# Substitutions in an antibody Fv against a molluscan phosphodiesterase

Target, a molluscan phosphodiesterase (possibly a single domain): MGNGSSFEQAKTVFLEINGKEEKIIFSRHTSSRDIHELIAQAANVNKHAIITLRDRNGAHVSVSPTMPQNTSANPYKVHAKDPPAPTGKI

Starting Fv, numbered sequentially along each chain: VH: EVQLVESGGGLVQPGGSLRLSCAASGFNFRFYAMHWVRQAPGKGLEWVASISGGDGSTSYADSVKGRFTISADTSKNTAYLQMNSLRAEDTAVYYCARDPSLGGFPVLLLNRRIYWGQGTLVTVSS VL: DIQMTQSPSSLSASVGDRVTITCRASQSIDDDLAWYQQKPGKAPKLLIYSASRLESGVPSRFSGSRSGTDFTLTISSLQPEDFATYYCQQSGSPWTFGQGTKVEIK

Co-folded model of the target and the binder:
């Protein structure tokens, strides 16, 4: 961890993953791919998993650095599904 | 599953050098910080050094600055601690540990589990 | 650096007693605090993370709580296997540990 660095332009988002609260922090420069991969890891699914985020009203929230901040009272619900297994395996 | 295995400890004379390794598996190194923590015989836990898997930023305890260097090889998922100019007070069990990196985004802040290796003993003695 | 002041440094208690150990942070650390148990000759074992979350496989008699910058580890009914030294740890920059609390069984 670098000395003197901080969260000067960080955005906080609360998630519900597998029924448990999670809090992630990222910046406007963080790629959607990195946010997606972190969520997949937190959900214990493949990094290529299909991830759907929904707000308290059931509306879709895109996995991106521009997603709206929220509160711990209204986390985005995470649904993650592994991609189909490669063909040719039993 | 997350695994951390330290190696490289041993007996060394004062003024000598030693390199510790922490082989890691089961996670993407880029999202985490790796730390070295030591415990002298009969004493408490002391943080030694950290490296971010994201941007490679490092930090050191004052007691080791200028003598120890932490590094990582992300292709091998391994962190290292190069210890130079060793002193008797550096005698300790050295643990590596994993923690989400605050200098590398994105970062998990809740339900973070800190994983520890089993430790490797460094003895600095004449 | 954030100082962690842990108290008491040691205590003696009987099996079945409620035991409370505290750590105070010198500044706000939110919930970034962990509690460890360590027995002689062993690596520290994580008990509580994120101030109050119980690690998998840890008995429910262990619990953690926070009030501001004061953090508490509670063992609701001390068992013979709980004889150990306990440490708090904040995971900011840099990591710092409390000095430890040795729990001795009467």

All structures and effects were computed, and none was confirmed by experiment.

## Trial 1: heavy F105L/light G92M

Here heavy F105L/light G92M lowered predicted binding relative to the starting design. Heavy F105, in CDR-H3, had rested against target I25, F26 and S27, while light G92 made no stable contact. Losing the aromatic ring may have mattered, but the variant could not be placed reliably.

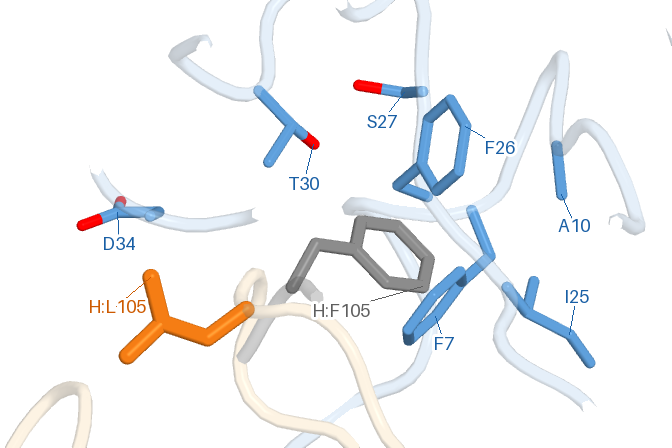
Heavy F105L near target I25, F26 and S27, with the old side chain gray, the new one orange and target residues blue. In every panel, a dashed line is a polar contact in that particular model; the text goes by what most predictions agree on, which may be fewer bonds.

## Trial 2: heavy F27W/P106M

With heavy F27W/P106M, predicted affinity diminished, and the starting sequence remained the working design. Heavy F27 had only grazed target Q41, whereas heavy P106 had lain against target T30, D34, I35 and L38. Flexible methionine may have loosened CDR-H3, although no dependable complex emerged to show it.

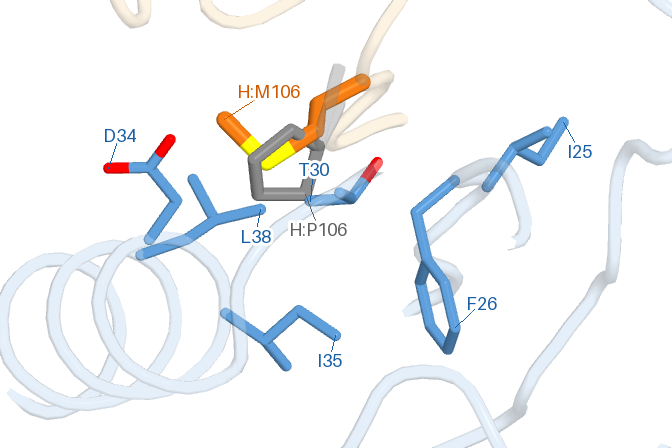
Heavy P106M near target T30, D34, I35 and L38.

## Trial 3: heavy Y32H/light R53S

Heavy Y32H/light R53S was predicted to be detrimental to binding. Heavy Y32, in CDR-H1, had hydrogen-bonded to target Q41, and light R53 had brushed target E21. The variant's placement was uncertain, but shorter side chains might have fallen short of both partners.

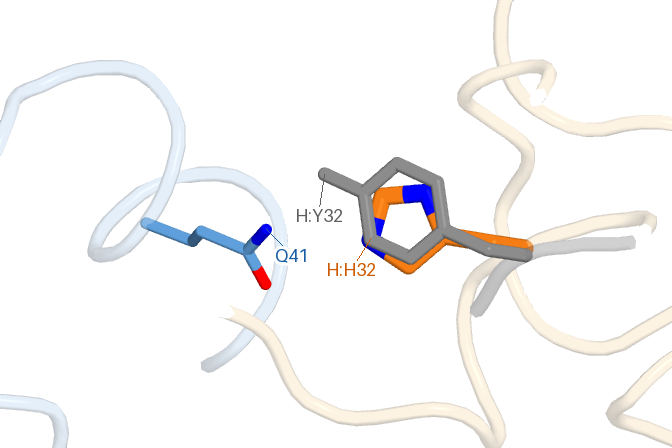
Heavy Y32H near target Q41.

## Trial 4: heavy F31Y/V107I

The heavy F31Y/V107I variant was predicted to bind worse. Heavy F31 had contacted target E37 and L38, and heavy V107 had paired with the backbone of target strand residue I25. Both substitutions added a little bulk at existing contacts, but without a trustworthy structure, crowding remained conjecture.

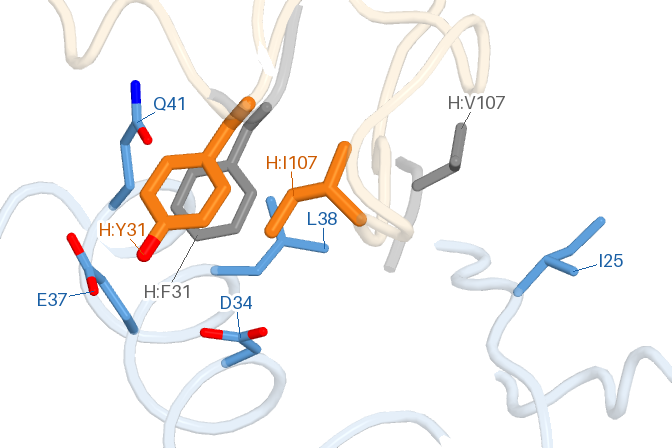
Heavy V107I and F31Y, laid onto the earlier design's pose, near target I25, E37 and L38.

## Trial 5: heavy L108Y/N111Y

Here heavy L108Y/N111Y raised predicted binding greatly, and the variant became the working design. Heavy L108 had contacted target E22, L38 and A42. As the pose shifted, Y108 lay against target I25 and took over the backbone hydrogen bond from heavy V107, suggesting that CDR-H3 had slid by one residue. Heavy Y111 exchanged asparagine's hydrogen bond to the target E21 backbone for broad contact with target E21, E22 and K23.

Heavy V107 gained target F26 and heavy F31 gained target Q41. Heavy P106 left target I35 and L38 and hydrogen-bonded to target T30 through its backbone. Flat rings plausibly suited the exposed strand, though neither tyrosine was tested alone.

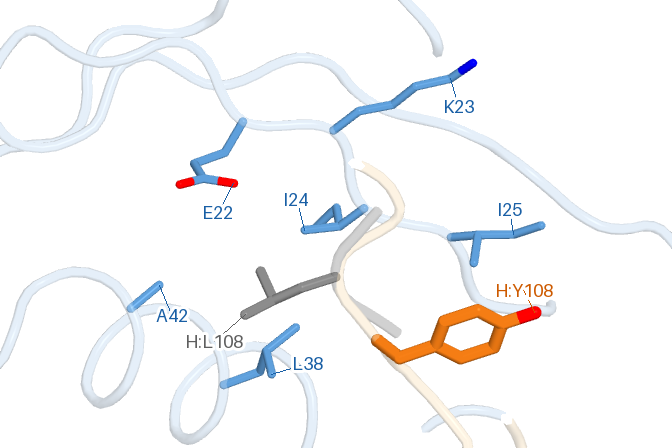
Heavy L108Y near target E22, I25, L38 and A42.

## Trial 6: heavy Y32W/I114V

With heavy Y32W/I114V, predicted affinity improved, and both substitutions were carried forward. Heavy Y32 had by then only leaned on target Q41. W32 kept that contact and added a hydrogen bond, as an indole can. Heavy N28 also bonded to target Q41, and light S56 reached target K20. Heavy position 114 made no stable contact with either side chain, but an indirect contribution remained possible.

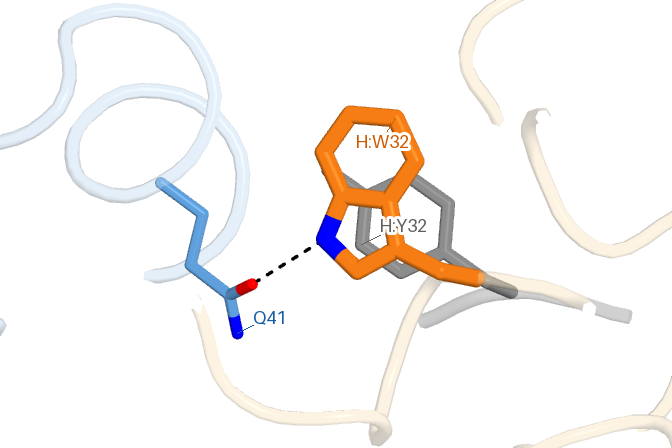
Heavy Y32W near target Q41.

## Trial 7: heavy R30S/V107F

Heavy R30S/V107F was predicted to be highly detrimental to binding. Heavy R30 had formed salt bridges with target helix residues D34 and E37, which serine cannot do. Heavy V107 had nestled among target F26, T30, D34 and L38, where phenylalanine may have been too large. No reliable structure was obtained to check either explanation.

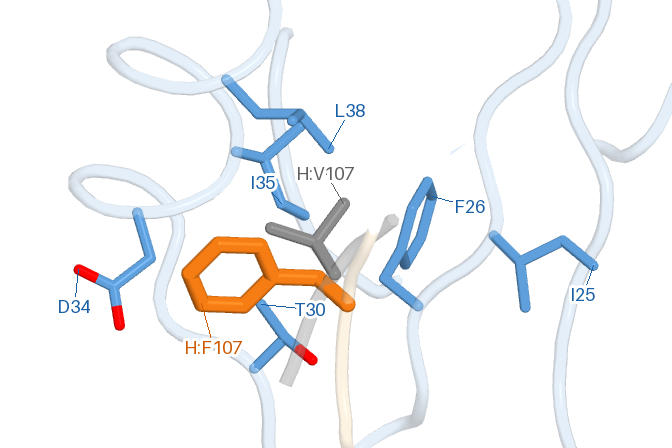
Heavy V107F near target F26, T30, D34 and L38.

## Trial 8: heavy Y108I/Y111N

The heavy Y108I/Y111N variant was predicted to bind far worse. Heavy I108 retained the backbone pairing with target I25 and touched target F7, but lost tyrosine's hydrogen bond to the target N3 backbone. Heavy N111 merely skimmed target E21, E22 and K23, probably lacking the surface to cover them. The heavy N28 bond to target Q41 and light S56 contact with target K20 also disappeared.

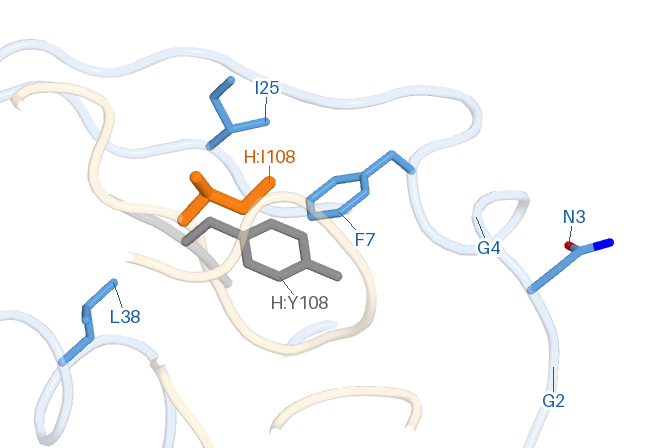
Heavy Y108I near target N3, F7 and I25.

## Trial 9: heavy R30F/L110N

Here heavy R30F/L110N lowered predicted binding sharply. Phenylalanine removed the charge that had paired with target D34 and E37. Heavy L110 had bonded to the target K23 backbone and covered target K23 and I25, a surface probably less suited to polar asparagine. The variant's position was unresolved, and either change could have been responsible.

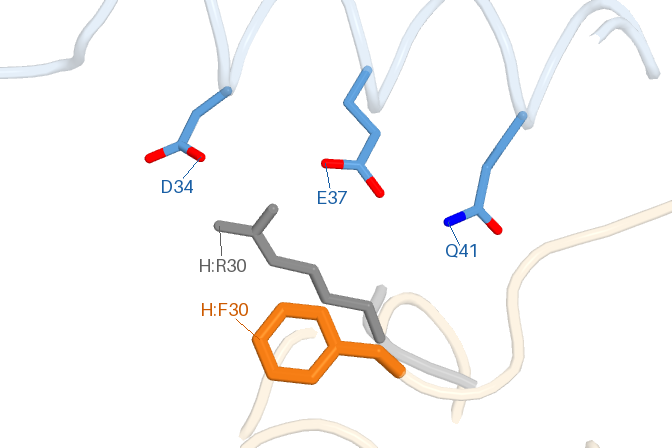
Heavy R30F, laid onto the earlier design's pose, near target D34, E37 and Q41.

## Trial 10: heavy G104L/light Y49D

With heavy G104L/light Y49D, predicted affinity diminished greatly. Heavy G104 had made no stable contact, and light framework residue Y49 had grazed target E21. Aspartate may have repelled that glutamate, or leucine may have disturbed CDR-H3, but the modelled complex was too uncertain to tell.

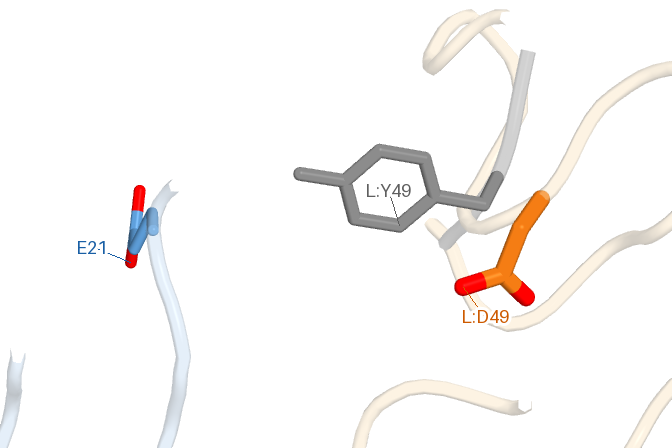
Light Y49D near target E21.

## Trial 11: heavy G26Q/G104D

Heavy G26Q/G104D was predicted to be neutral for binding and was not kept. Heavy Q26 settled against target N44 and V45, where glycine had only brushed N44, and heavy D104 just reached target N3. Heavy S25 bonded to target N44 and heavy W32 met target A42, while light S56 lost target K20. These mostly peripheral changes brought no net gain, and glycine appeared dispensable at heavy 104.

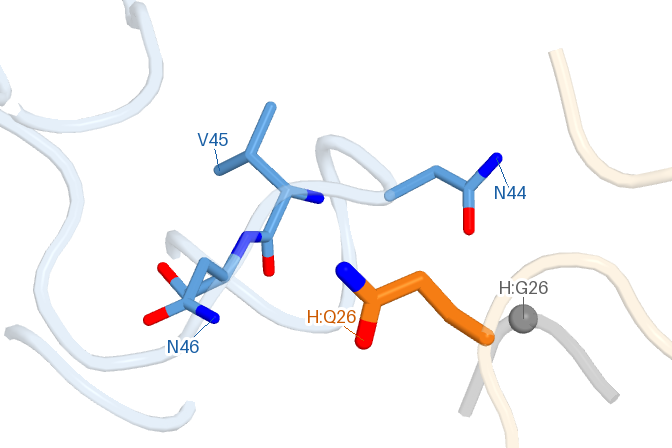
Heavy G26Q near target N44, V45 and N46.

## Trial 12: heavy Y108V/light S56V

The heavy Y108V/light S56V variant was predicted to bind about as well and was not adopted. Heavy V108 lost the bond to target N3 but touched target F7 and kept the backbone pairing with target I25. Light V56 contacted target K20 as serine had, and heavy V107 gained target I24. This tolerance suggested that trial 8 had suffered mainly from losing heavy Y111, although no variant isolated that change.

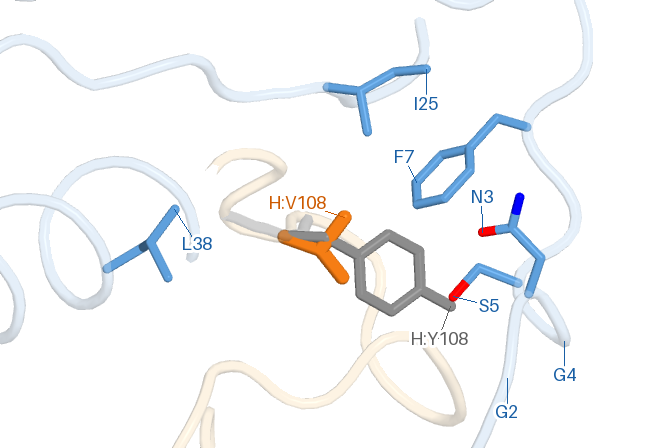
Heavy Y108V near target N3, F7 and I25.

## Trial 13: heavy L109H/light S56D

Here heavy L109H/light S56D lowered predicted binding substantially. Heavy L109 had lain against target E22 and L38. H109 hydrogen-bonded to target E22 and contacted target L38 and A42, so the cost may have come from burying a polar ring beside nonpolar residues. Light D56 largely lost serine's contact with target K20, despite their opposite charges.

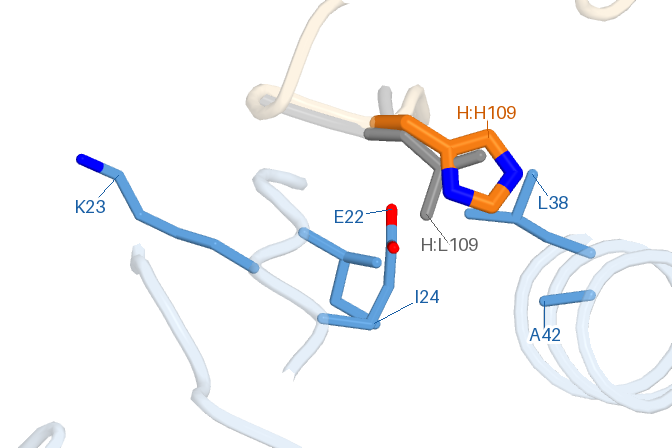
Heavy L109H near target E22, L38 and A42.

## Trial 14: heavy F105Y/V107I

With heavy F105Y/V107I, predicted affinity diminished markedly. Heavy F105 had no stable contact in the working design, whereas Y105 lay against target D34 and hydrogen-bonded to it. Heavy I107 added target I35 to valine's contacts. However, heavy P106 lost target D34, and heavy N28 lost its bond to target Q41. The added bulk may have displaced these residues, though the contacts did not explain so large a decline.

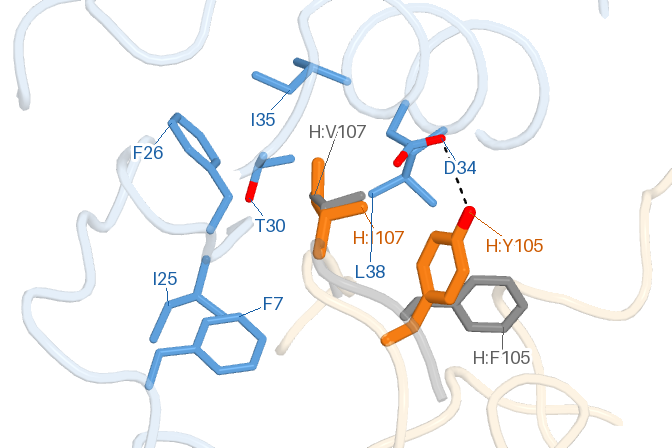
Heavy V107I and F105Y near target F26, D34, I35 and L38.

## Trial 15: heavy G103Y/P106A

Heavy G103Y/P106A was predicted to be beneficial for binding and became the working design. Heavy Y103 only grazed target G2, where glycine had made no stable contact. Heavy A106 kept proline's contact and backbone hydrogen bond with target T30 but gave up target D34. Heavy L109 gained target A42, while heavy V107 lost target T30 and light S56 lost target K20. CDR-H3 may have seated more comfortably, but the contacts offered no clear explanation.

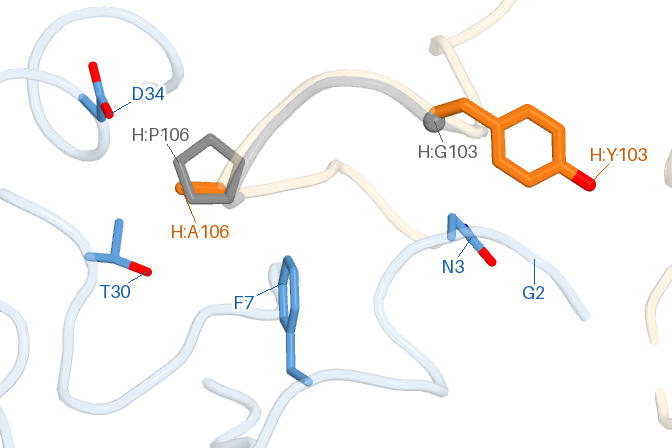
Heavy P106A and G103Y near target G2, T30 and D34.

## Trial 16: heavy G26Y/L109Q

The heavy G26Y/L109Q variant was predicted to bind far worse. Heavy Y26, like glycine, only skimmed target N44. Heavy Q109 hydrogen-bonded to target E22 and kept target L38 but lost leucine's contact with target A42. Heavy N28 and W32 lost their bonds to target Q41, although the heavy F31 backbone gained one. As with histidine, a polar bond at heavy 109 seemed a poor exchange for hydrophobic fit.

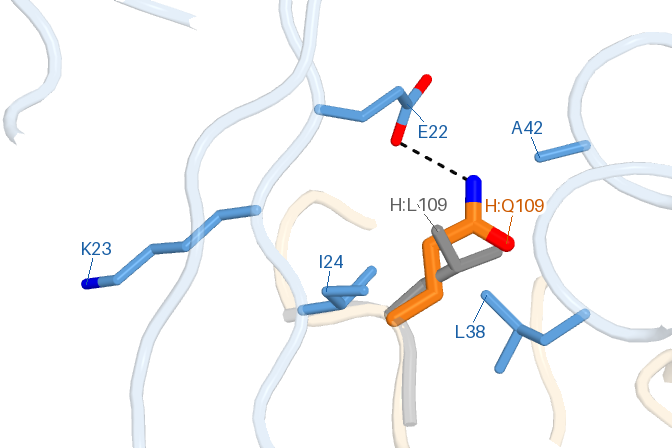
Heavy L109Q near target E22, L38 and A42.

## Trial 17: heavy N28T/A106I

Here heavy N28T/A106I lowered predicted binding steeply. Heavy T28 preserved the hydrogen bond to target Q41. Heavy I106 kept the backbone bond to target T30 but no longer rested against it, and heavy V107 regained that contact. Light Y49 and R53 lost contacts with target E21, including the Y49 hydrogen bond. Branched isoleucine may have tilted the Fv, although threonine's contribution was not separated.

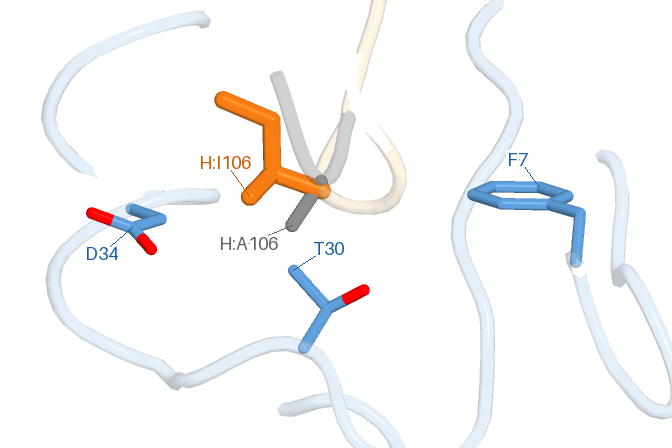
Heavy A106I near target F7, T30 and D34.

## Overall best design and target preferences

The best design, from trial 15, carried heavy Y32W/G103Y/P106A/L108Y/N111Y/I114V and an unchanged light chain. It was predicted to bind far better than the starting design, with a confidently modelled interface.

Final sequence: VH: EVQLVESGGGLVQPGGSLRLSCAASGFNFRFWAMHWVRQAPGKGLEWVASISGGDGSTSYADSVKGRFTISADTSKNTAYLQMNSLRAEDTAVYYCARDPSLYGFAVYLLYRRVYWGQGTLVTVSS VL: DIQMTQSPSSLSASVGDRVTITCRASQSIDDDLAWYQQKPGKAPKLLIYSASRLESGVPSRFSGSRSGTDFTLTISSLQPEDFATYYCQQSGSPWTFGQGTKVEIK

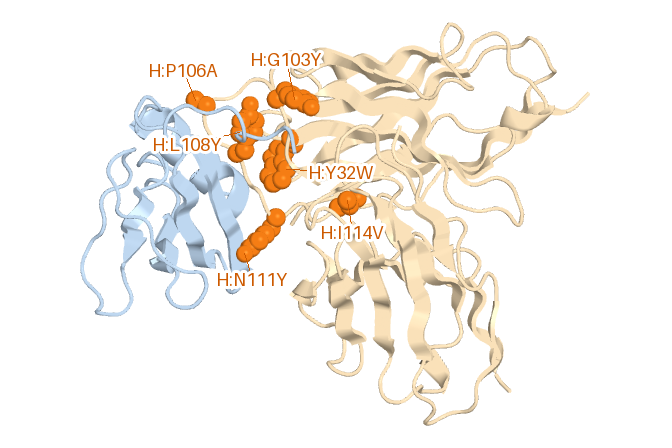
The final complex, with the target pale blue, the binder pale orange and side chains that differ from the start as orange spheres.

The predictions favored a CDR-H3 paired with the target strand, through backbone bonds from heavy 108 to target I25 and from heavy L110 to target K23. Heavy 108 accepted tyrosine or valine. The preferred side chains were an aromatic at heavy 111 over target E21 to K23, leucines at heavy 109 and 110, valine at heavy 107 against target F26 and L38, and a small residue at heavy 106 beside target T30.

On the target helix, the predictions favored positive heavy R30 at E37, aromatic heavy F31 on E37 and L38, and hydrogen bonds from heavy N28 and W32 to Q41. Salt bridges joined heavy R113 to target E22, light R53 to target E21 and light E55 to target K20, and light Y49 also bonded to target E21.

Because substitutions always came in pairs, individual preferences remained inferences. The predictions disfavored designs with polar residues at heavy 109 or 110, extra bulk at heavy 106 or 107, loss of heavy R30 or Y111, or an acid facing target E21.